# Editing an antibody Fv against a Thiocapsa acyl carrier protein

The target is an acyl carrier protein from Thiocapsa: MIKAVNIDTLSACIKELFPDAADVIIGSETLLDDIPGWDSMSAVNLQTYLATAFGVTTPEEMLSSETSVGEIIEQIRNG

The starting design is an antibody Fv, with heavy chain (HC) and light chain (LC): VH: EVQLVQSGAEVKKPGESLKISCKGSGYDFTEGRIGWVRQMPGKGLEWMGFINPYNSKINYAPSFQGQVTISADKSISTAYLQWSSLKASDTAMYYCARGSPFGRAGVLASWGQGTLVTVSS VL: DIQMTQSPSSLSASVGDRVTITCRASQSISNFLAWYQQKPGKAPKLLIYAASTLQSGVPSRFSGSGSGTDFTLTISSLQPEDFATYYCQQVFERPFTFGQGTKVEIK

Predicted structure:
Amino acid sequence: MIKAVNIDTLSACIKELFPDAADVIIGSETLLDDIPGWDSMSAVNLQTYLATAFGVTTPEEMLSSETSVGEIIEQIRNG
Amino acid sequence: EVQLVQSGAEVKKPGESLKISCKGSGYDFTEGRIGWVRQMPGKGLEWMGFINPYNSKINYAPSFQGQVTISADKSISTAYLQWSSLKASDTAMYYCARGSPFGRAGVLASWGQGTLVTVSS
Amino acid sequence: DIQMTQSPSSLSASVGDRVTITCRASQSISNFLAWYQQKPGKAPKLLIYAASTLQSGVPSRFSGSGSGTDFTLTISSLQPEDFATYYCQQVFERPFTFGQGTKVEIK
């Protein structure tokens, strides 16, 4: 089922992929580097998960340590 | 309107400590990172690092790691840049700047007016 | 660290001229490039982000282009208030390095 993208649904997806982030409060200013368990291998996994959850393809270079959750939301909504 | 107001100019001697401030207003201070940028006299801009005021996570540029301390007090909407022991080579203009919470980290949309720090014997 | 090299280091131009400034990254940075303007004694001002997106309040005579390693800032018709130093900045990965600057002066 394709979900509507917002901070709550994206946060839930992130916490599903990164269980150690369960108690982290994720806001639009949160960087991927701020998420427990994030590493360089995670970009491909997150890209796949976002495609499944929101029905969109994000460029791989978009999903890096320097990428904010807010930036991802903007990309998915505009993309 | 987003505003960043920095503390006033400082004249210090080598070995002294210093903490300069950057007070944000016109927005939720926990939304958007606060970055610090150095500009030595007659030189270009150098990114020093930034802090996420929401969770206090700090990222330093490698050349500034261990040389300065970045901090924030979100209860008074203020970020800080701090030296424990100043050197003459710390003489520079220091800017704080804020990025959009929805934009790319590192992009600096709103800037403070700068704090001139002069370190001389 | 990603090095950002601007050219030219300085240029002289007349009001009304078309001005072009280039910025080259030492590796691909996609479109994660910002441009700033700085006048003497003032803080930098963001002009363009994401290589080509104009910041709110910036006049339309400013434009940006490029992707990967080669980027261009263009001022289509130079105005008196545009005489300043211009910096590019990569925001692809930390540390978010700036170019060395390009000073635009009155001819």

Numbering is sequential along each chain, and residues without an HC or LC label are the target's. All structures here are modeled, so every effect on binding is a prediction and none is a measurement.

The Fv sits on an acidic face of loops and short helical stretches. HC R33 and HC F50 lie against L31, HC Y54 touches I25, and HC K57 pairs with D34. In CDR-H3, HC P101 meets E29, HC F102 rests on S28, G70 and E74, and HC R104 forms a salt bridge to E71. LC R94 pairs with D33 and E66, while LC F96 leans on E66. Each round is compared with the parent, the best design so far.

## Around M62 and L31

Round 1 makes the swap LC F32G in CDR-L1, where the phenylalanine only grazes E61, M62 and E71. The variant is predicted to bind far worse, and the parent stays. No reliable pose emerges. Such light contact hardly explains the loss, though glycine may both leave a gap and loosen the loop.

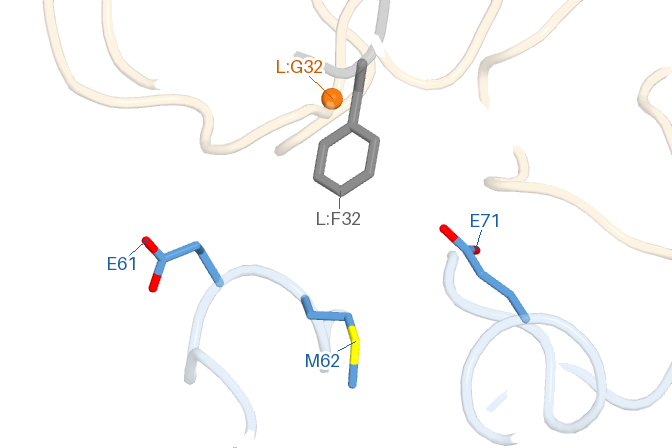
LC F32G near target E61, M62 and E71, with the old side chain gray, the new one orange and target residues blue. Dashes in these pictures mark polar contacts in a single prediction; the discussion ignores those that don't recur across predictions.

Round 2 tries HC R33V in CDR-H1, replacing an arginine that lies against L31. This is expected to reduce affinity sharply and is dropped. The model cannot place the variant with confidence. Valine suits leucine chemically, but it probably lacks the reach, and it gives up a positive charge facing an acidic surface.

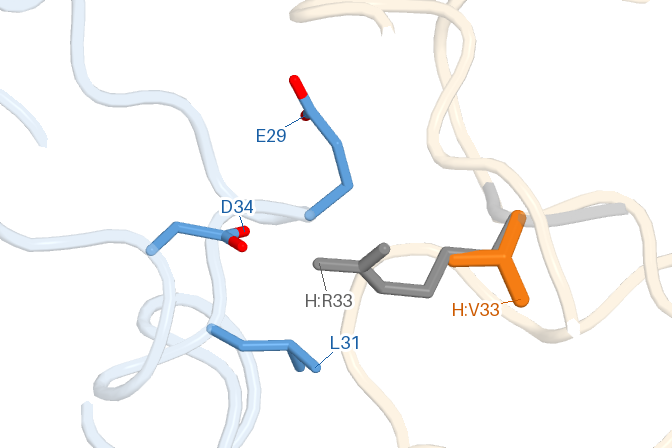
HC R33V, laid onto the earlier design's pose, with target E29, L31 and D34.

## The S28–E29 loop

Round 3 is HC Y54Q, at a CDR-H2 tyrosine that contacts I25. The variant is a better predicted binder and becomes the parent. The glutamine lies along E29 and hydrogen-bonds to its backbone and to S28. A flexible amide seems to match this loop's polar groups better than a bulky ring does.

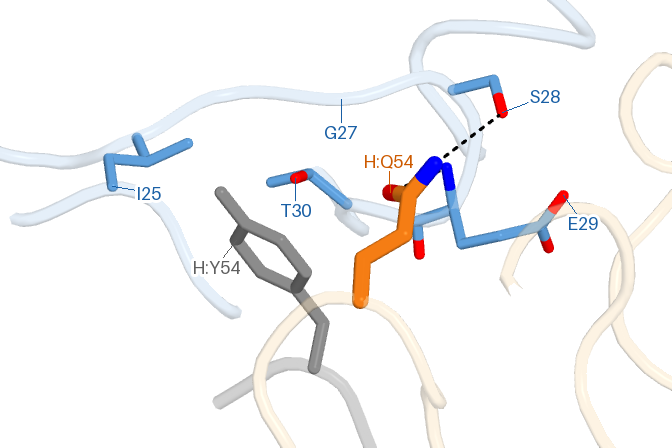
HC Y54Q with target I25, G27, S28, E29 and T30.

Round 4 tests HC P101Q in CDR-H3. In this parent the proline just brushes S28, E29, S68 and G70. Predicted affinity is about unchanged, so proline stays. The glutamine settles against S28 and hydrogen-bonds to it, a gain perhaps offset by the loss of proline's rigidity.

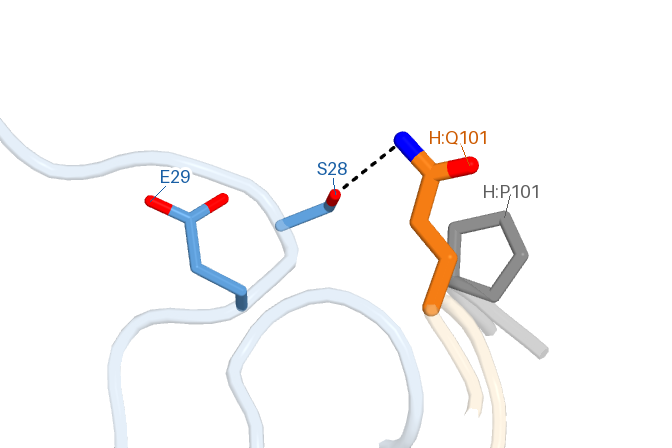
HC P101Q with target S28 and E29.

## The E61 edge and the E71 helix

Round 5 combines HC A105R/LC S30A. The HC alanine has faint contact with L31, E66 and E71, and the LC serine with E61. The pair is a much poorer predicted binder and is set aside. It yields no dependable pose. Arginine could be too large for the alanine's space, but neither swap is tested alone.

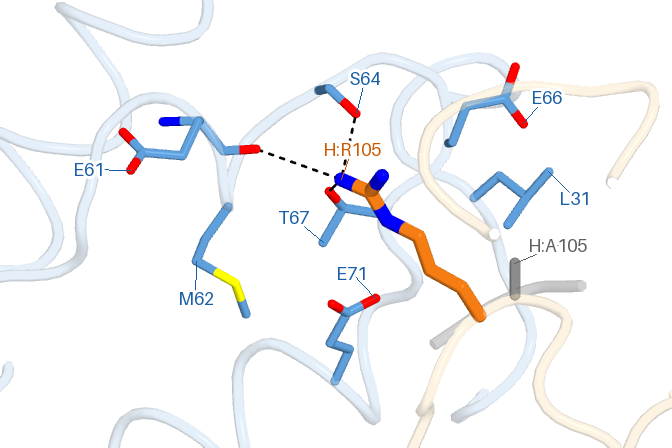
HC A105R with target L31, E61, M62, S64, E66, T67 and E71.

Round 6 makes LC S30Y, at the same serine that skims E61. The swap is expected to enhance affinity and joins HC Q54 in the parent. Tyrosine lies firmly against E61, so the likely benefit is a larger side chain covering surface that serine could hardly reach.

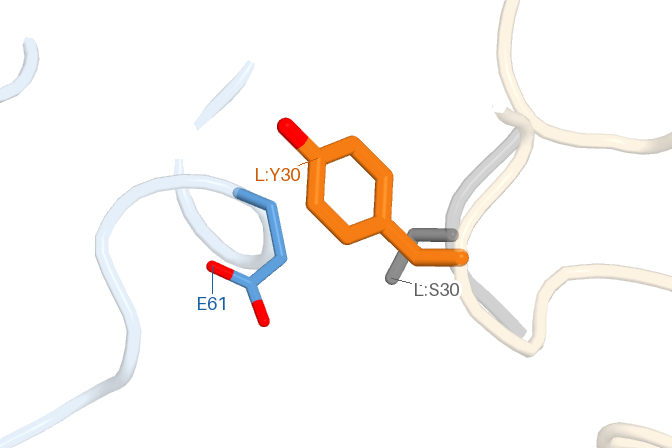
LC S30Y with target E61.

Round 7 tries HC G103Q, where glycine sits at the fringe of S68 and E71. Predicted binding holds level, and the swap is not kept. Glutamine makes the same faint contacts. Nearby, HC Q54 picks up a hydrogen bond to S28 that the current parent's model lacks, HC P101 closes on S28 and E29, and HC F102 leaves S28. These shifts apparently cancel.

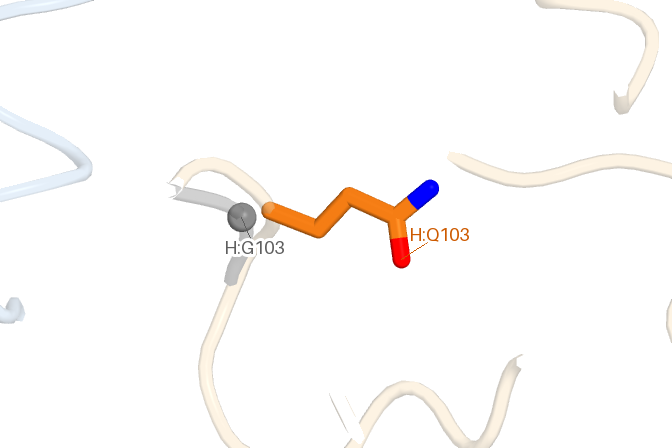
HC G103Q, with no target residue close enough to be drawn.

## Between L31, D33 and E66

Round 8 is LC R94H. This CDR-L3 arginine rests on E66 and forms salt bridges to it and to D33. The variant is predicted to bind much worse, so arginine remains. No trustworthy pose is found. Histidine is shorter and mostly neutral, and presumably cannot span the two carboxylates.

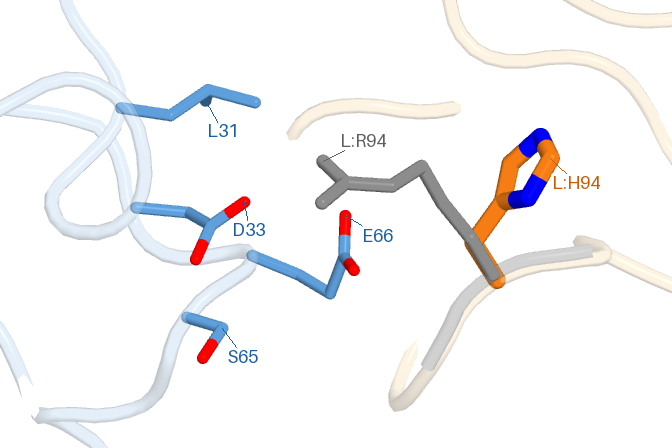
LC R94H with target L31, D33, S65 and E66.

Round 9 pairs HC F50W/LC E93P. The phenylalanine sits on L31, and the glutamate only glances off E66. A large drop in affinity is expected, and both are discarded. The variant's placement is uncertain. Tryptophan might crowd L31, or proline might distort CDR-L3 next to LC R94; this round cannot tell which.

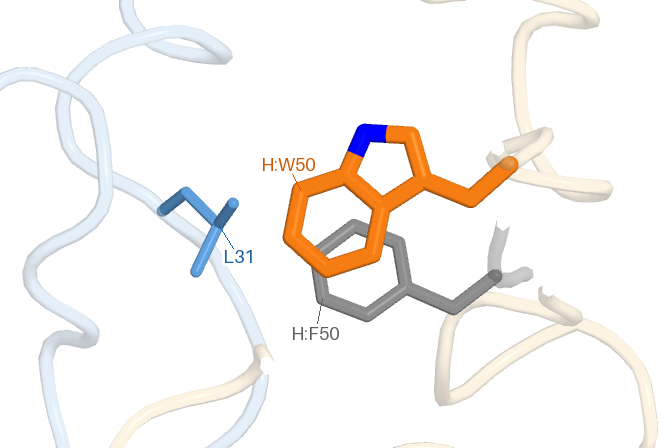
HC F50W with target L31.

Round 10 tests LC R94Y, again replacing the arginine that links D33 and E66. The result is a far poorer predicted binder, and the parent stands. The model settles on no convincing pose. Tyrosine has more reach than histidine and can donate a hydrogen bond, which suggests that positive charge is what both lack.

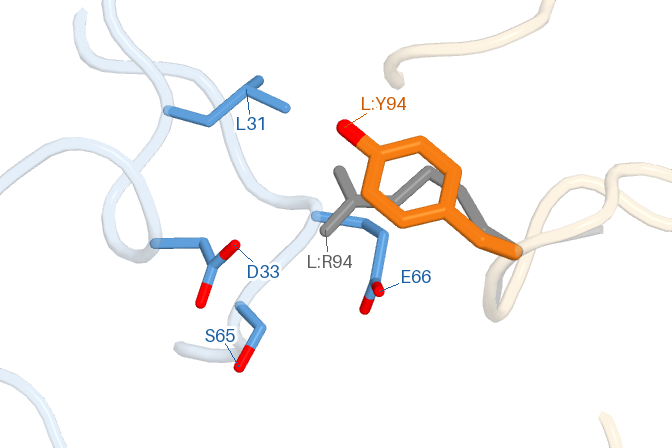
LC R94Y with target L31, D33, S65 and E66.

## Flanking E29

Round 11 makes HC N52H, at a CDR-H2 asparagine that lies against E29. This is expected to reduce affinity and is not carried forward. Histidine keeps the contact and hydrogen-bonds to E29. Elsewhere, HC K57 pairs with D33, and the backbones of HC F102 and HC G103 bond to E71 and S68, respectively. However, HC G32 loses its backbone hydrogen bond to E29, and HC F50 comes off L31. The larger ring may shift the Fv away from contacts worth more than those it gains.

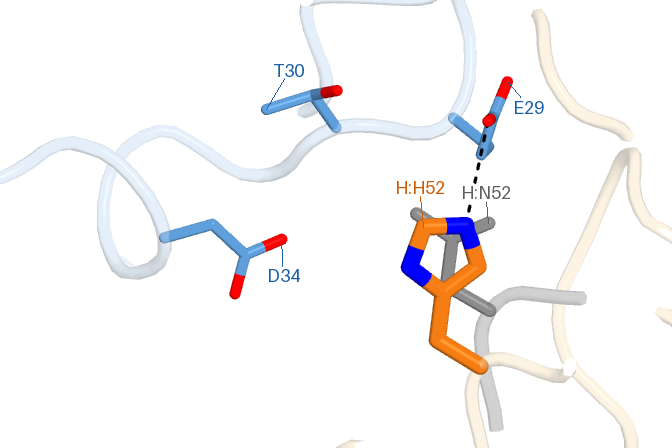
HC N52H with target E29, T30 and D34.

Round 12 tries HC P101L, at the proline lightly touching S28, E29, S68 and G70. Predicted binding is far worse, and proline is retained. There is no reliable pose to inspect. Since glutamine is tolerated here, size or lost rigidity alone is an unlikely cause; a branched, nonpolar side chain may fit this polar spot badly.

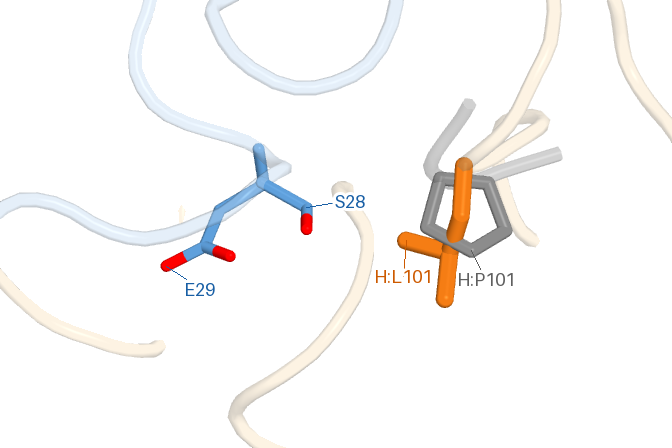
HC P101L with target S28 and E29.

Round 13 combines HC S100K/LC N31K, at positions with no steady target contact. The variant is predicted to bind better, and both lysines enter the parent. HC K100 only grazes E29, and LC K31 still makes no lasting contact. Relative to the previous parent, HC Q54 gains the hydrogen bond to S28 and HC K57 lies against D34. Longer-range attraction to the acidic target is a plausible reason, though neither lysine can be credited separately.

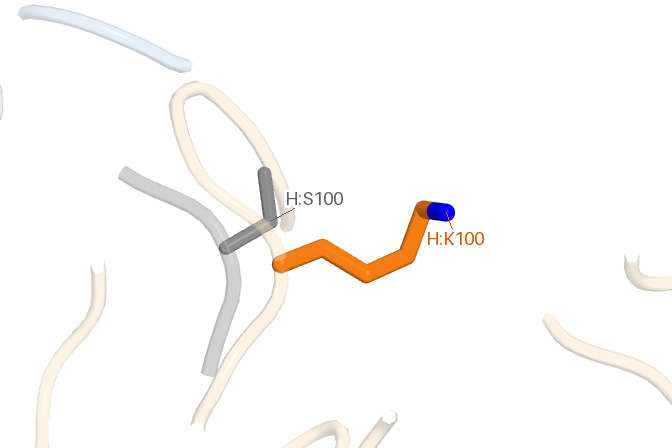
HC S100K, with no target residue close enough to be drawn.

Round 14 is HC N52K. The asparagine now both rests on E29 and hydrogen-bonds to its backbone. The swap is expected to reduce affinity greatly and is dropped. The variant cannot be placed reliably. Together with the histidine result, this suggests a tight site that needs a compact amide, even with an acid next door.

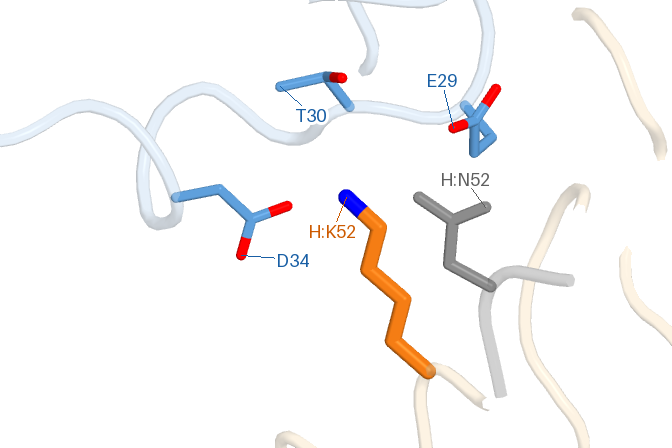
HC N52K with target E29, T30 and D34.

## The G70–E74 helix and the E61–E66 stretch

Round 15 repeats HC G103Q on the lysine-bearing parent, where glycine still skirts S68 and E71. Expected affinity stays about the same, and glycine is kept. Glutamine brushes E74 as well, while HC F102 loses its hold on that residue. The position seems to have room for a side chain but little to offer one.

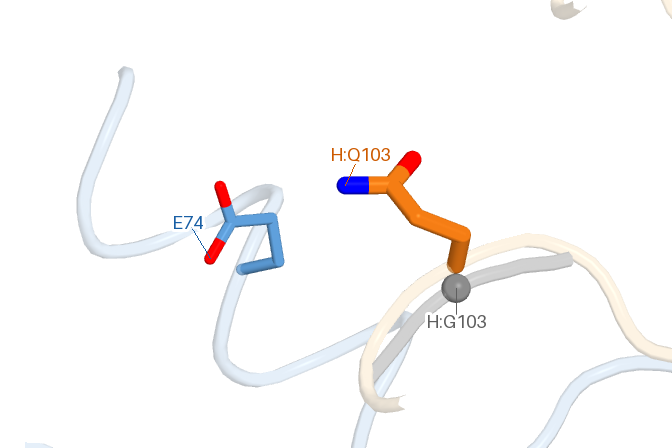
HC G103Q with target E74.

Round 16 makes HC R33Y/HC F102N. The arginine lies against L31 and hydrogen-bonds to the E29 backbone, and the phenylalanine covers S28, G70, I73 and E74. The pair is a much poorer predicted binder and is not adopted. Tyrosine keeps L31 but not the hydrogen bond, and asparagine retains only G70. HC N52 comes away from E29 and HC Q54 loses its bond to S28, although HC K57 gains a salt bridge to D33. The grip on both loop and helix appears to loosen, with each swap's share unknown.

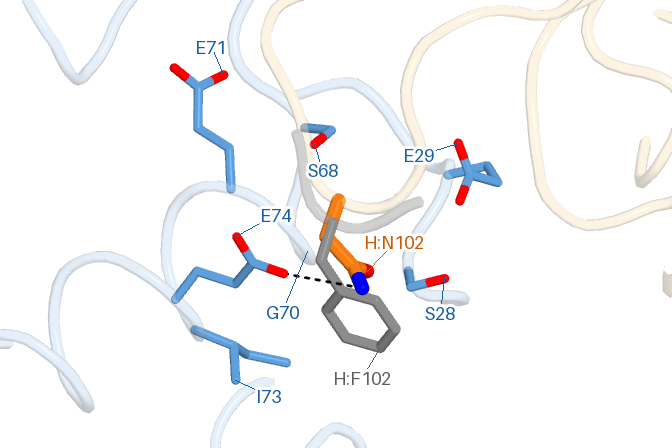
HC F102N with target S28, E29, S68, G70, E71, I73 and E74.

Round 17 tests LC Y30P/LC R94F. The tyrosine rests on E61. The arginine pairs with D33 and E66, lies against E66 and bonds to it through its own backbone. The variant is predicted to bind far worse, leaving the parent in place. Proline still contacts E61. Phenylalanine meets L31 and E66 and keeps the backbone bond, but the salt bridges are gone. Their loss fits the other LC R94 swaps, though proline may contribute too.

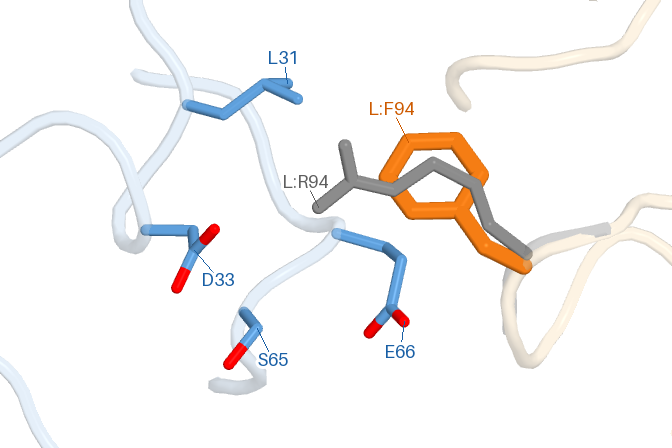
LC R94F with target L31, D33, S65 and E66.

## What this surface asks of a binder

The best design is the parent from round 13, carrying HC Y54Q/HC S100K/LC S30Y/LC N31K: VH: EVQLVQSGAEVKKPGESLKISCKGSGYDFTEGRIGWVRQMPGKGLEWMGFINPQNSKINYAPSFQGQVTISADKSISTAYLQWSSLKASDTAMYYCARGKPFGRAGVLASWGQGTLVTVSS VL: DIQMTQSPSSLSASVGDRVTITCRASQSIYKFLAWYQQKPGKAPKLLIYAASTLQSGVPSRFSGSGSGTDFTLTISSLQPEDFATYYCQQVFERPFTFGQGTKVEIK

It is predicted to bind far better than the start, with moderate confidence in the modeled interface.

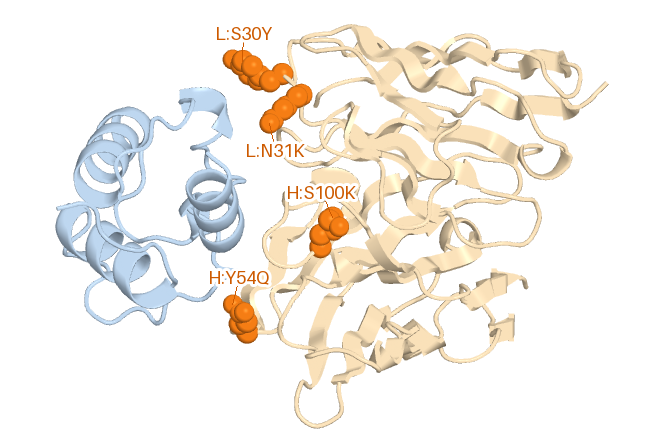
The whole final complex, with the target pale blue, the binder pale orange and side chains that differ from the start as orange spheres.

The predictions favor positive charge placed against the target's acids, most clearly arginine at LC 94 between D33 and E66. HC R104 pairs with E71 throughout the starting and final models, though it is never swapped. The lysines at HC 100 and LC 31 help as a pair, apparently from a distance.

Along S28 and E29, the models prefer amides: glutamine at HC 54 and the compact asparagine at HC 52, with HC R33 bonding to the loop's backbone and lying on L31. Aromatic rings supply much of the remaining cover, with LC Y30 and LC F32 over E61 and M62, HC F50 on L31, LC F96 on E66 and HC F102 on the G70–E74 helix. The evidence from single swaps is limited to the two CDR-L1 rings.

The predictions argue against neutral replacements for LC R94, larger side chains at HC 52, valine at HC 33, leucine at HC 101 and glycine at LC 32. Even on this acidic face, added charge seems to help only where it fits without disturbing existing contacts.